Side-chain swaps in a minibinder against an RNA polymerase sigma24 factor

The target is an RNA polymerase sigma24 factor from Micromonosporaceae.

Target sequence: MTAPPDFAEFYAATFGRLAAQLHAFTGDLAEAQDLVQEAFSRAYPRWERIAAYDDPAAWVRRVAWNLAISRWRQVRRVMHWRRDLVADDIPGPDAANVDLIRALRLLPAKQRQVVVMHYMSGLSITEIADFTGAAEGTVKSWLHRARTALAVHLETSEEVSRG

Starting binder sequence: MSKDMKDFLKKMNKISDEFLKDVGKVMKKLDESGYSSKAMKEAYKEMKKVFKRYGKRFKRAQVDMLKKLRKKGDDEGLDFVLKLYFQVSKFFR

The predicted pose of the binder on its target:
Amino acid sequence: MTAPPDFAEFYAATFGRLAAQLHAFTGDLAEAQDLVQEAFSRAYPRWERIAAYDDPAAWVRRVAWNLAISRWRQVRRVMHWRRDLVADDIPGPDAANVDLIRALRLLPAKQRQVVVMHYMSGLSITEIADFTGAAEGTVKSWLHRARTALAVHLETSEEVSRG
Amino acid sequence: MSKDMKDFLKKMNKISDEFLKDVGKVMKKLDESGYSSKAMKEAYKEMKKVFKRYGKRFKRAQVDMLKKLRKKGDDEGLDFVLKLYFQVSKFFR
């Protein structure tokens, strides 16, 4: 009968694999890593019991799936039209899925810049204007053109996917 | 809120309800297995299929709405649905 692995060894041996496995079907690597880290944080106070399981990583993965679903339910509140859900801080460009990354790359550089600042970093028109040195009217015009162009590029990606 | 937006959000919530139901089925089957290596491999394969299926459905619904809003010139609606698109994209490849 072998002693269960210590938590630090288990963490070091499995974290990367579990994060990669979750990222295989989520769109955001940083989010997948955060969810797996939180699952390990919940495993730590229960480690003696979990280490006795046939596959302790299965427990951690199962908790990470629960955490992903919990965060999904927060996005659902936007679907119920709630004003207080408008401006969250969003991780950088490696947080986007393949279709979104492609669509962003098709934008002219300025349009891409303002889309990233507004939709991924959560900056308001005023904050973008301050950062870029442009007038607010100019930023509004850039965002208007960028929204239209991005919608077209996402439509094109979806049409190809349907084939 | 416009009728088109209300219909869109209702559709998104219905897709979400179905998604959560199918995720729950995978998780329940895994919980009943005692977390064997075989059960875990099956659960992972099924979960990938569930996320892929619903990711496509969410994407299609959002893109269809973006197209409608673009043709109407509804820039405020485009802003809202794009914000949702970016948030949803965090959960689906």

However plausible they look, all structures and binding effects described here are computed, not measured.

1. The first design swaps serine 16 to isoleucine and arginine 70 to glutamine. Predicted affinity worsens, and the starting binder remains the incumbent. Its Ser16 hydrogen-bonds to target Trp72, and its Arg70 forms a salt bridge with target Glu155. Isoleucine lacks the hydroxyl and glutamine the charge, but the new complex is too uncertain to show what either does.

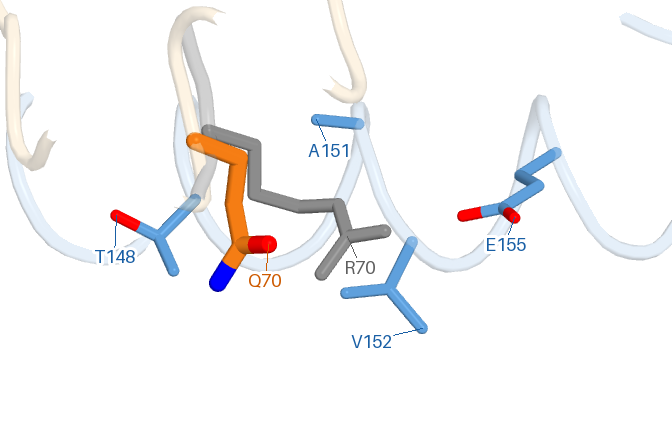
Arginine 70 to glutamine near target Thr148, Val152 and Glu155, with the old side chain gray, the new one orange and target residues blue. Throughout, dashed lines are the polar contacts of just the one model drawn; the description keeps to bonds found in a majority of the models.

2. With leucine 84 changed to isoleucine and serine 89 to tryptophan, the binder's predicted hold stays about the same. Ile84 keeps the contact with target Met79, while Trp89 reaches target Pro93, Asn97, Leu100 and Met120, a surface the serine at most grazes. Contacts lost elsewhere may offset that packing. The incumbent stays.

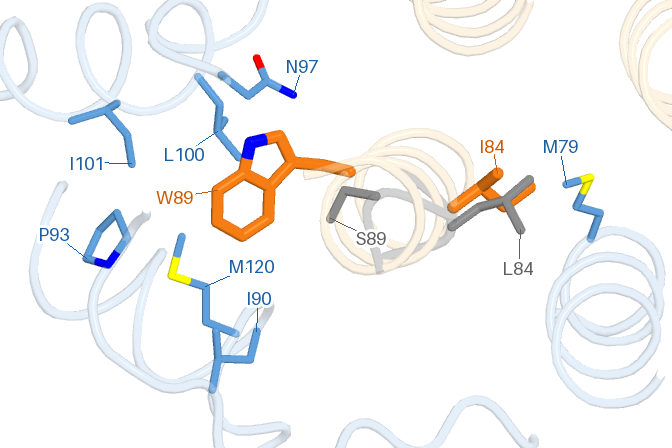
Serine 89 to tryptophan and leucine 84 to isoleucine, with target Met79, Pro93, Asn97, Leu100 and Met120.

3. Swapping methionine 40 to leucine and lysine 90 to arginine seems, in the prediction, to help binding, and this design becomes the incumbent. The contacts do not explain why. Leu40 gives up the methionine's packing against target Ala58, Arg61 and Trp65, and Arg90 only brushes the acidic target residues Asp28 and Glu31.

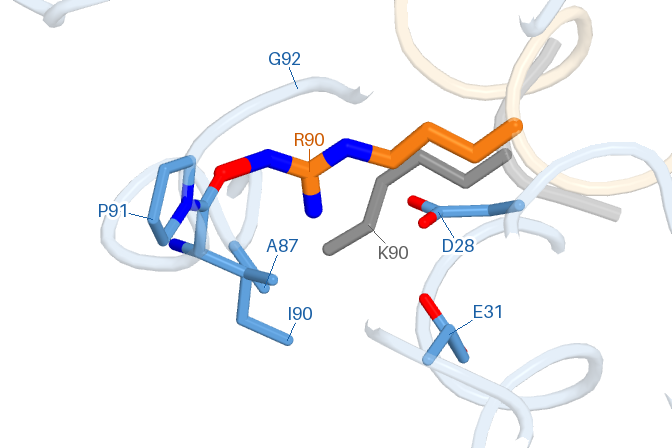
Lysine 90 to arginine, with target Asp28, Glu31 and Ile90.

4. The next design takes phenylalanine 51 to valine and tyrosine 85 to phenylalanine. Computed affinity falls, and neither swap is kept. Phe85 meets target Leu100 and Leu154 just as the tyrosine does. Val51, however, falls short of the packing that the ring makes with target Phe25 and Trp65, so its small size is the likelier cause.

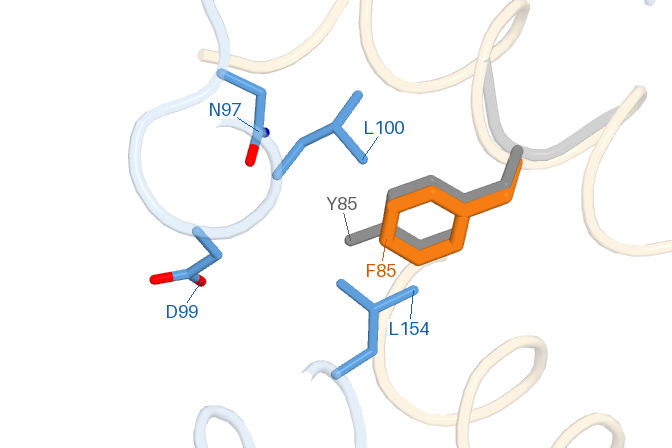
Tyrosine 85 to phenylalanine, with target Leu100 and Leu154.

5. When aspartate 17 goes to glutamine and leucine 66 to arginine, the hold is expected to loosen greatly. Neutral Gln17 loses the salt bridge to target Arg76, and nearby hydrogen bonds to target Trp72 and Met79 also disappear. Arg66 gains contact with target Ala151 and Leu154, but places a charge against nonpolar side chains. Either swap could be responsible, and both are dropped.

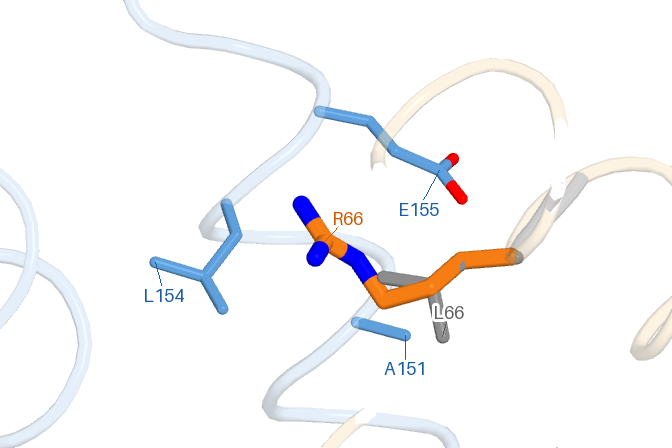
Leucine 66 to arginine near target Ala151, Leu154 and Glu155, with the old binder laid onto the new pose.

6. Changing phenylalanine 80 to isoleucine and phenylalanine 86 to glutamine appears to hurt predicted binding, so the incumbent stands. Binder Phe86 lies against a hydrophobic patch formed by target Leu100, Val115, Tyr119, Met120 and Leu150. Polar glutamine abandons it and touches only target Pro91. Ile80 also loses target Val78, so both swaps remove nonpolar packing.

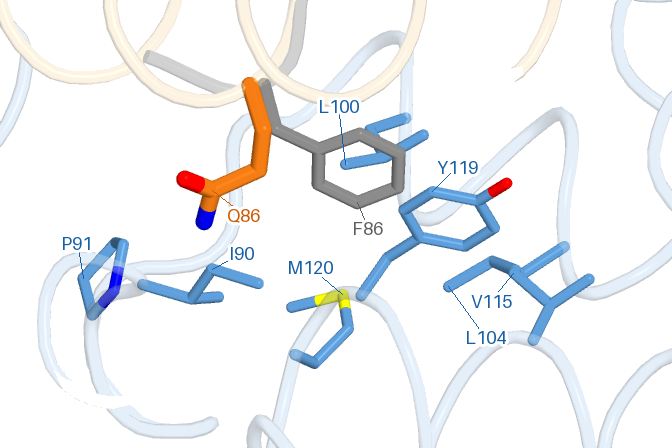
Phenylalanine 86 to glutamine, with target Pro91, Leu100, Val115, Tyr119 and Met120.

7. This design swaps phenylalanine 19 to leucine and leucine 20 to alanine. Predicted affinity is roughly maintained, and the incumbent is retained. Both smaller side chains leave target Trp72, and the binder shifts, bringing Ala20 against target Arg76. New contacts with target Trp65, Ile69 and Trp81 may compensate for those lost.

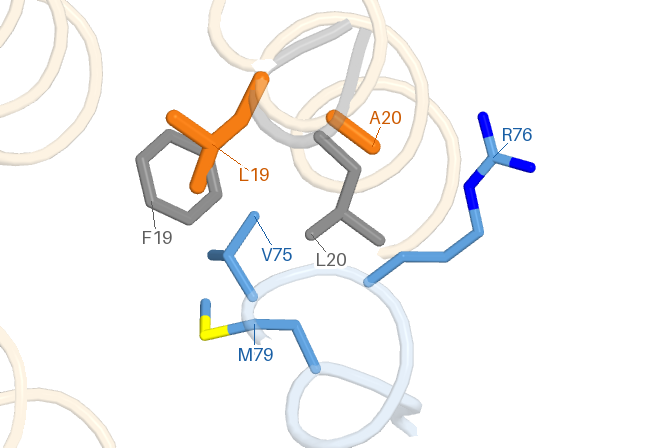
Leucine 20 to alanine and phenylalanine 19 to leucine near target Val75, Arg76 and Met79, with the old binder laid onto the new pose.

8. With lysine 48 swapped to valine and leucine 82 to alanine, the modelled hold weakens sharply, and the design is set aside. Val48 still rests on target Phe25. Ala82 keeps target Tyr119 but cannot reach Arg147 or Leu150 as the leucine does. The loss probably reflects a gap opened beside the hydrophobic patch.

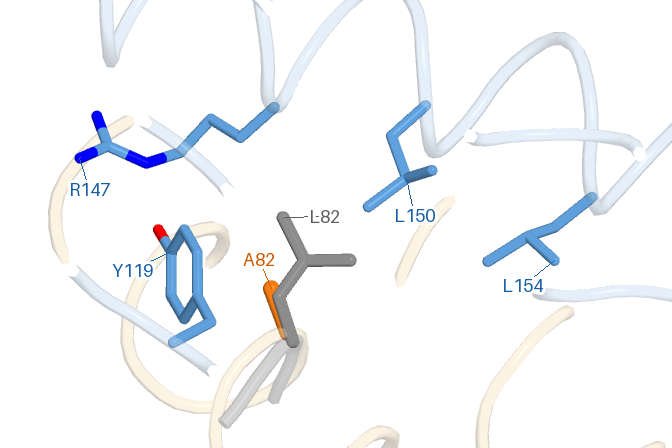
Leucine 82 to alanine, with target Tyr119, Arg147 and Leu150.

9. Taking aspartate 75 to lysine and phenylalanine 80 to leucine looks very harmful to predicted binding. Binder Asp75 hydrogen-bonds to target His144 and forms a salt bridge with Arg147; lysine loses both bonds and brings a like charge toward the arginine. Leu80 trades target Val78 for Arg83. The charge reversal is a plausible cause, though it is not tested alone. The incumbent is unchanged.

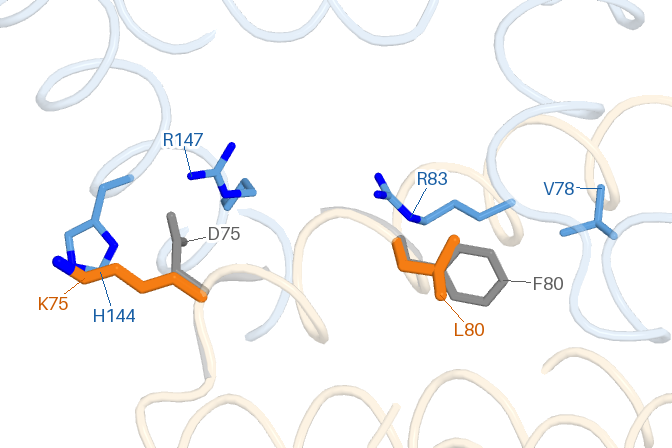
Aspartate 75 to lysine and phenylalanine 80 to leucine, with target Val78, Arg83, His144 and Arg147.

10. Aspartate 17 to methionine is paired with phenylalanine 80 to isoleucine. Computed affinity drops steeply, and both swaps are discarded. The salt bridge to target Arg76 goes, Ile80 finds no lasting partner, and the binder shifts, with its first helix losing contacts to target Met79. Every replacement of binder Asp17 or Phe80 so far accompanies a loss, although always alongside another swap.

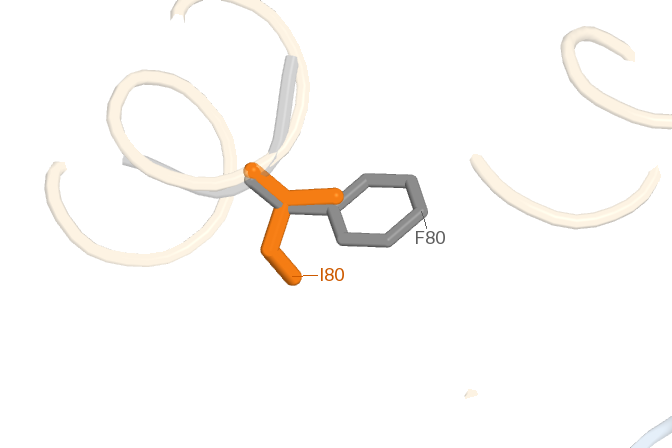
Phenylalanine 80 to isoleucine, with the old binder laid onto the new pose and no target residue close enough to draw.

11. If phenylalanine 51 becomes methionine and arginine 60 becomes serine, the hold is predicted to change little, leaving the incumbent in place. Met51 preserves the packing on target Phe25 that valine largely loses in design 4, suggesting that reach matters more than aromaticity. Ser60 gives up contact with target Arg162 but also removes a like-charge pairing.

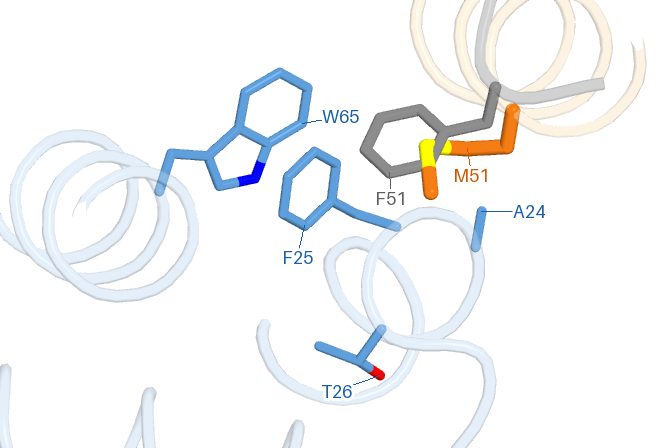
Phenylalanine 51 to methionine, with target Phe25 and Trp65.

12. Swapping methionine 27 to phenylalanine and valine 63 to leucine appears to damage predicted binding severely, and the design is not kept. Phe27 retains target Arg62 and Trp65 and adds Asn66 and Ile69. Leu63 keeps target Leu154 and Glu158 but loses Glu155, and neighbouring binder Asp64 loses its salt bridge to target Arg162. These modest changes do not readily explain so large a fall.

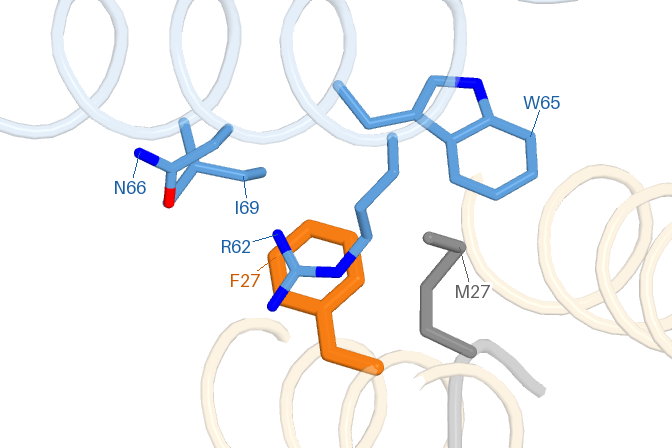
Methionine 27 to phenylalanine, with target Arg62, Trp65, Asn66 and Ile69.

13. This design changes phenylalanine 86 to isoleucine and serine 89 to phenylalanine. Predicted affinity worsens greatly, so the incumbent stays. Of the target's hydrophobic patch, Ile86 retains only Tyr119, while Phe89 touches Leu100. Since a large ring at binder position 89 is tolerated in design 2, suspicion falls on position 86, where being nonpolar is apparently not enough.

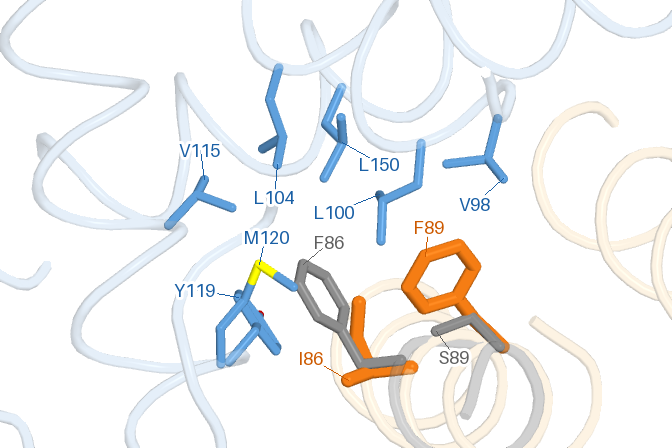
Phenylalanine 86 to isoleucine and serine 89 to phenylalanine, with target Leu100, Val115, Tyr119, Met120 and Leu150.

14. With arginine 60 replaced by asparagine and phenylalanine 91 by methionine, the expected hold is far looser, and neither swap survives. Asn60 still touches target Arg162, and Met91 still meets target Arg71 and Trp72, so the contacts reveal little. Because design 11 tolerates losing binder Arg60, the flat ring of Phe91 may be what is missed.

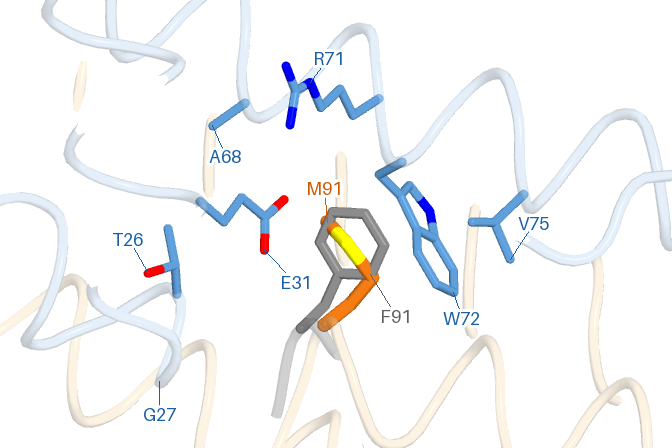
Phenylalanine 91 to methionine, with target Arg71, Trp72 and Val75.

15. Changing leucine 20 to methionine and tyrosine 35 to lysine seems to reduce predicted binding, and the incumbent remains. The binder shifts, and neither new side chain keeps a steady contact. The leucine's packing on target Ile69 and Trp72 is gone, as are the tyrosine's contacts with target Ala58 and Arg62, which a lysine might repel. Design 7 tolerates alanine at position 20, which points tentatively to Lys35.

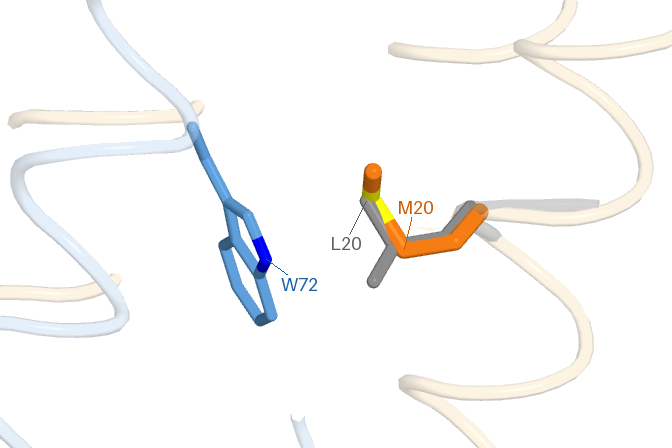
Leucine 20 to methionine near target Trp72, with the old binder laid onto the new pose.

16. Methionine 27 to phenylalanine returns, now with leucine 40 to aspartate. Predicted affinity improves, and this design becomes the incumbent. Asp40 forms a salt bridge with target Arg61, which the leucine only skims, despite lying near the like charge of target Asp55. Phe27 rests against target Arg62, Trp65 and Asn66. Neither swap can take sole credit, but the result suggests that Leu63 is the liability in design 12.

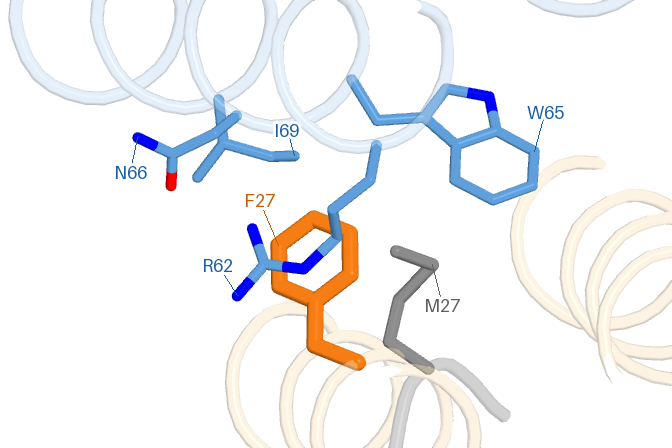
Methionine 27 to phenylalanine, with target Arg62, Trp65 and Asn66.

17. When lysine 21 and glycine 55 both become glutamate, the modelled hold is essentially unchanged, and the incumbent is kept. Binder position 21 makes no steady target contact either way. Glu55 adds a hydrogen bond to target Asn97, but binder Arg90 loses a salt bridge to target Glu31, so gains and losses may cancel.

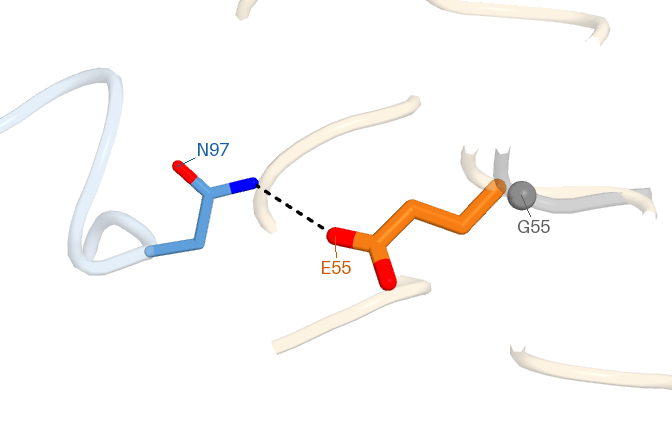
Glycine 55 to glutamate, with target Asn97.

The best overall is design 16, predicted to bind far better than the starting binder. It carries methionine 27 to phenylalanine, methionine 40 to aspartate (by way of leucine) and lysine 90 to arginine. In its confidently modelled interface, Arg90 forms salt bridges with target Asp28 and Glu31.

Final binder sequence: MSKDMKDFLKKMNKISDEFLKDVGKVFKKLDESGYSSKADKEAYKEMKKVFKRYGKRFKRAQVDMLKKLRKKGDDEGLDFVLKLYFQVSRFFR

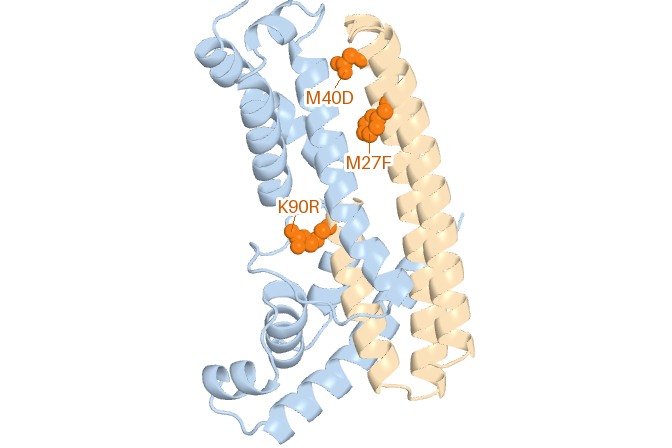
The final complex, with the target pale blue, the binder pale orange and side chains that differ from the start as orange spheres.

The predictions favor a binder that covers the target's hydrophobic surfaces with side chains of sufficient reach. Binder Phe86 and Leu82 cover the patch around target Tyr119 and Leu150, and Phe91 lies against target Arg71 and Trp72. Aromatic rings at binder positions 27 and 35 suit the region around target Arg62, while phenylalanine or methionine at 51 reaches target Phe25. Phe80 and Val63 also appear worth keeping.

Around this packing, the predictions favor complementary charges: binder aspartates at 17, 40 and 75 face target Arg76, Arg61 and Arg147, and binder arginines at 70 and 90 face the target's acidic residues. Because the swaps come in pairs, these assignments remain inferences. The changes to avoid appear to be shrinking the main hydrophobic side chains, neutralizing or reversing the paired charges, and counting on extra contacts alone to raise predicted affinity.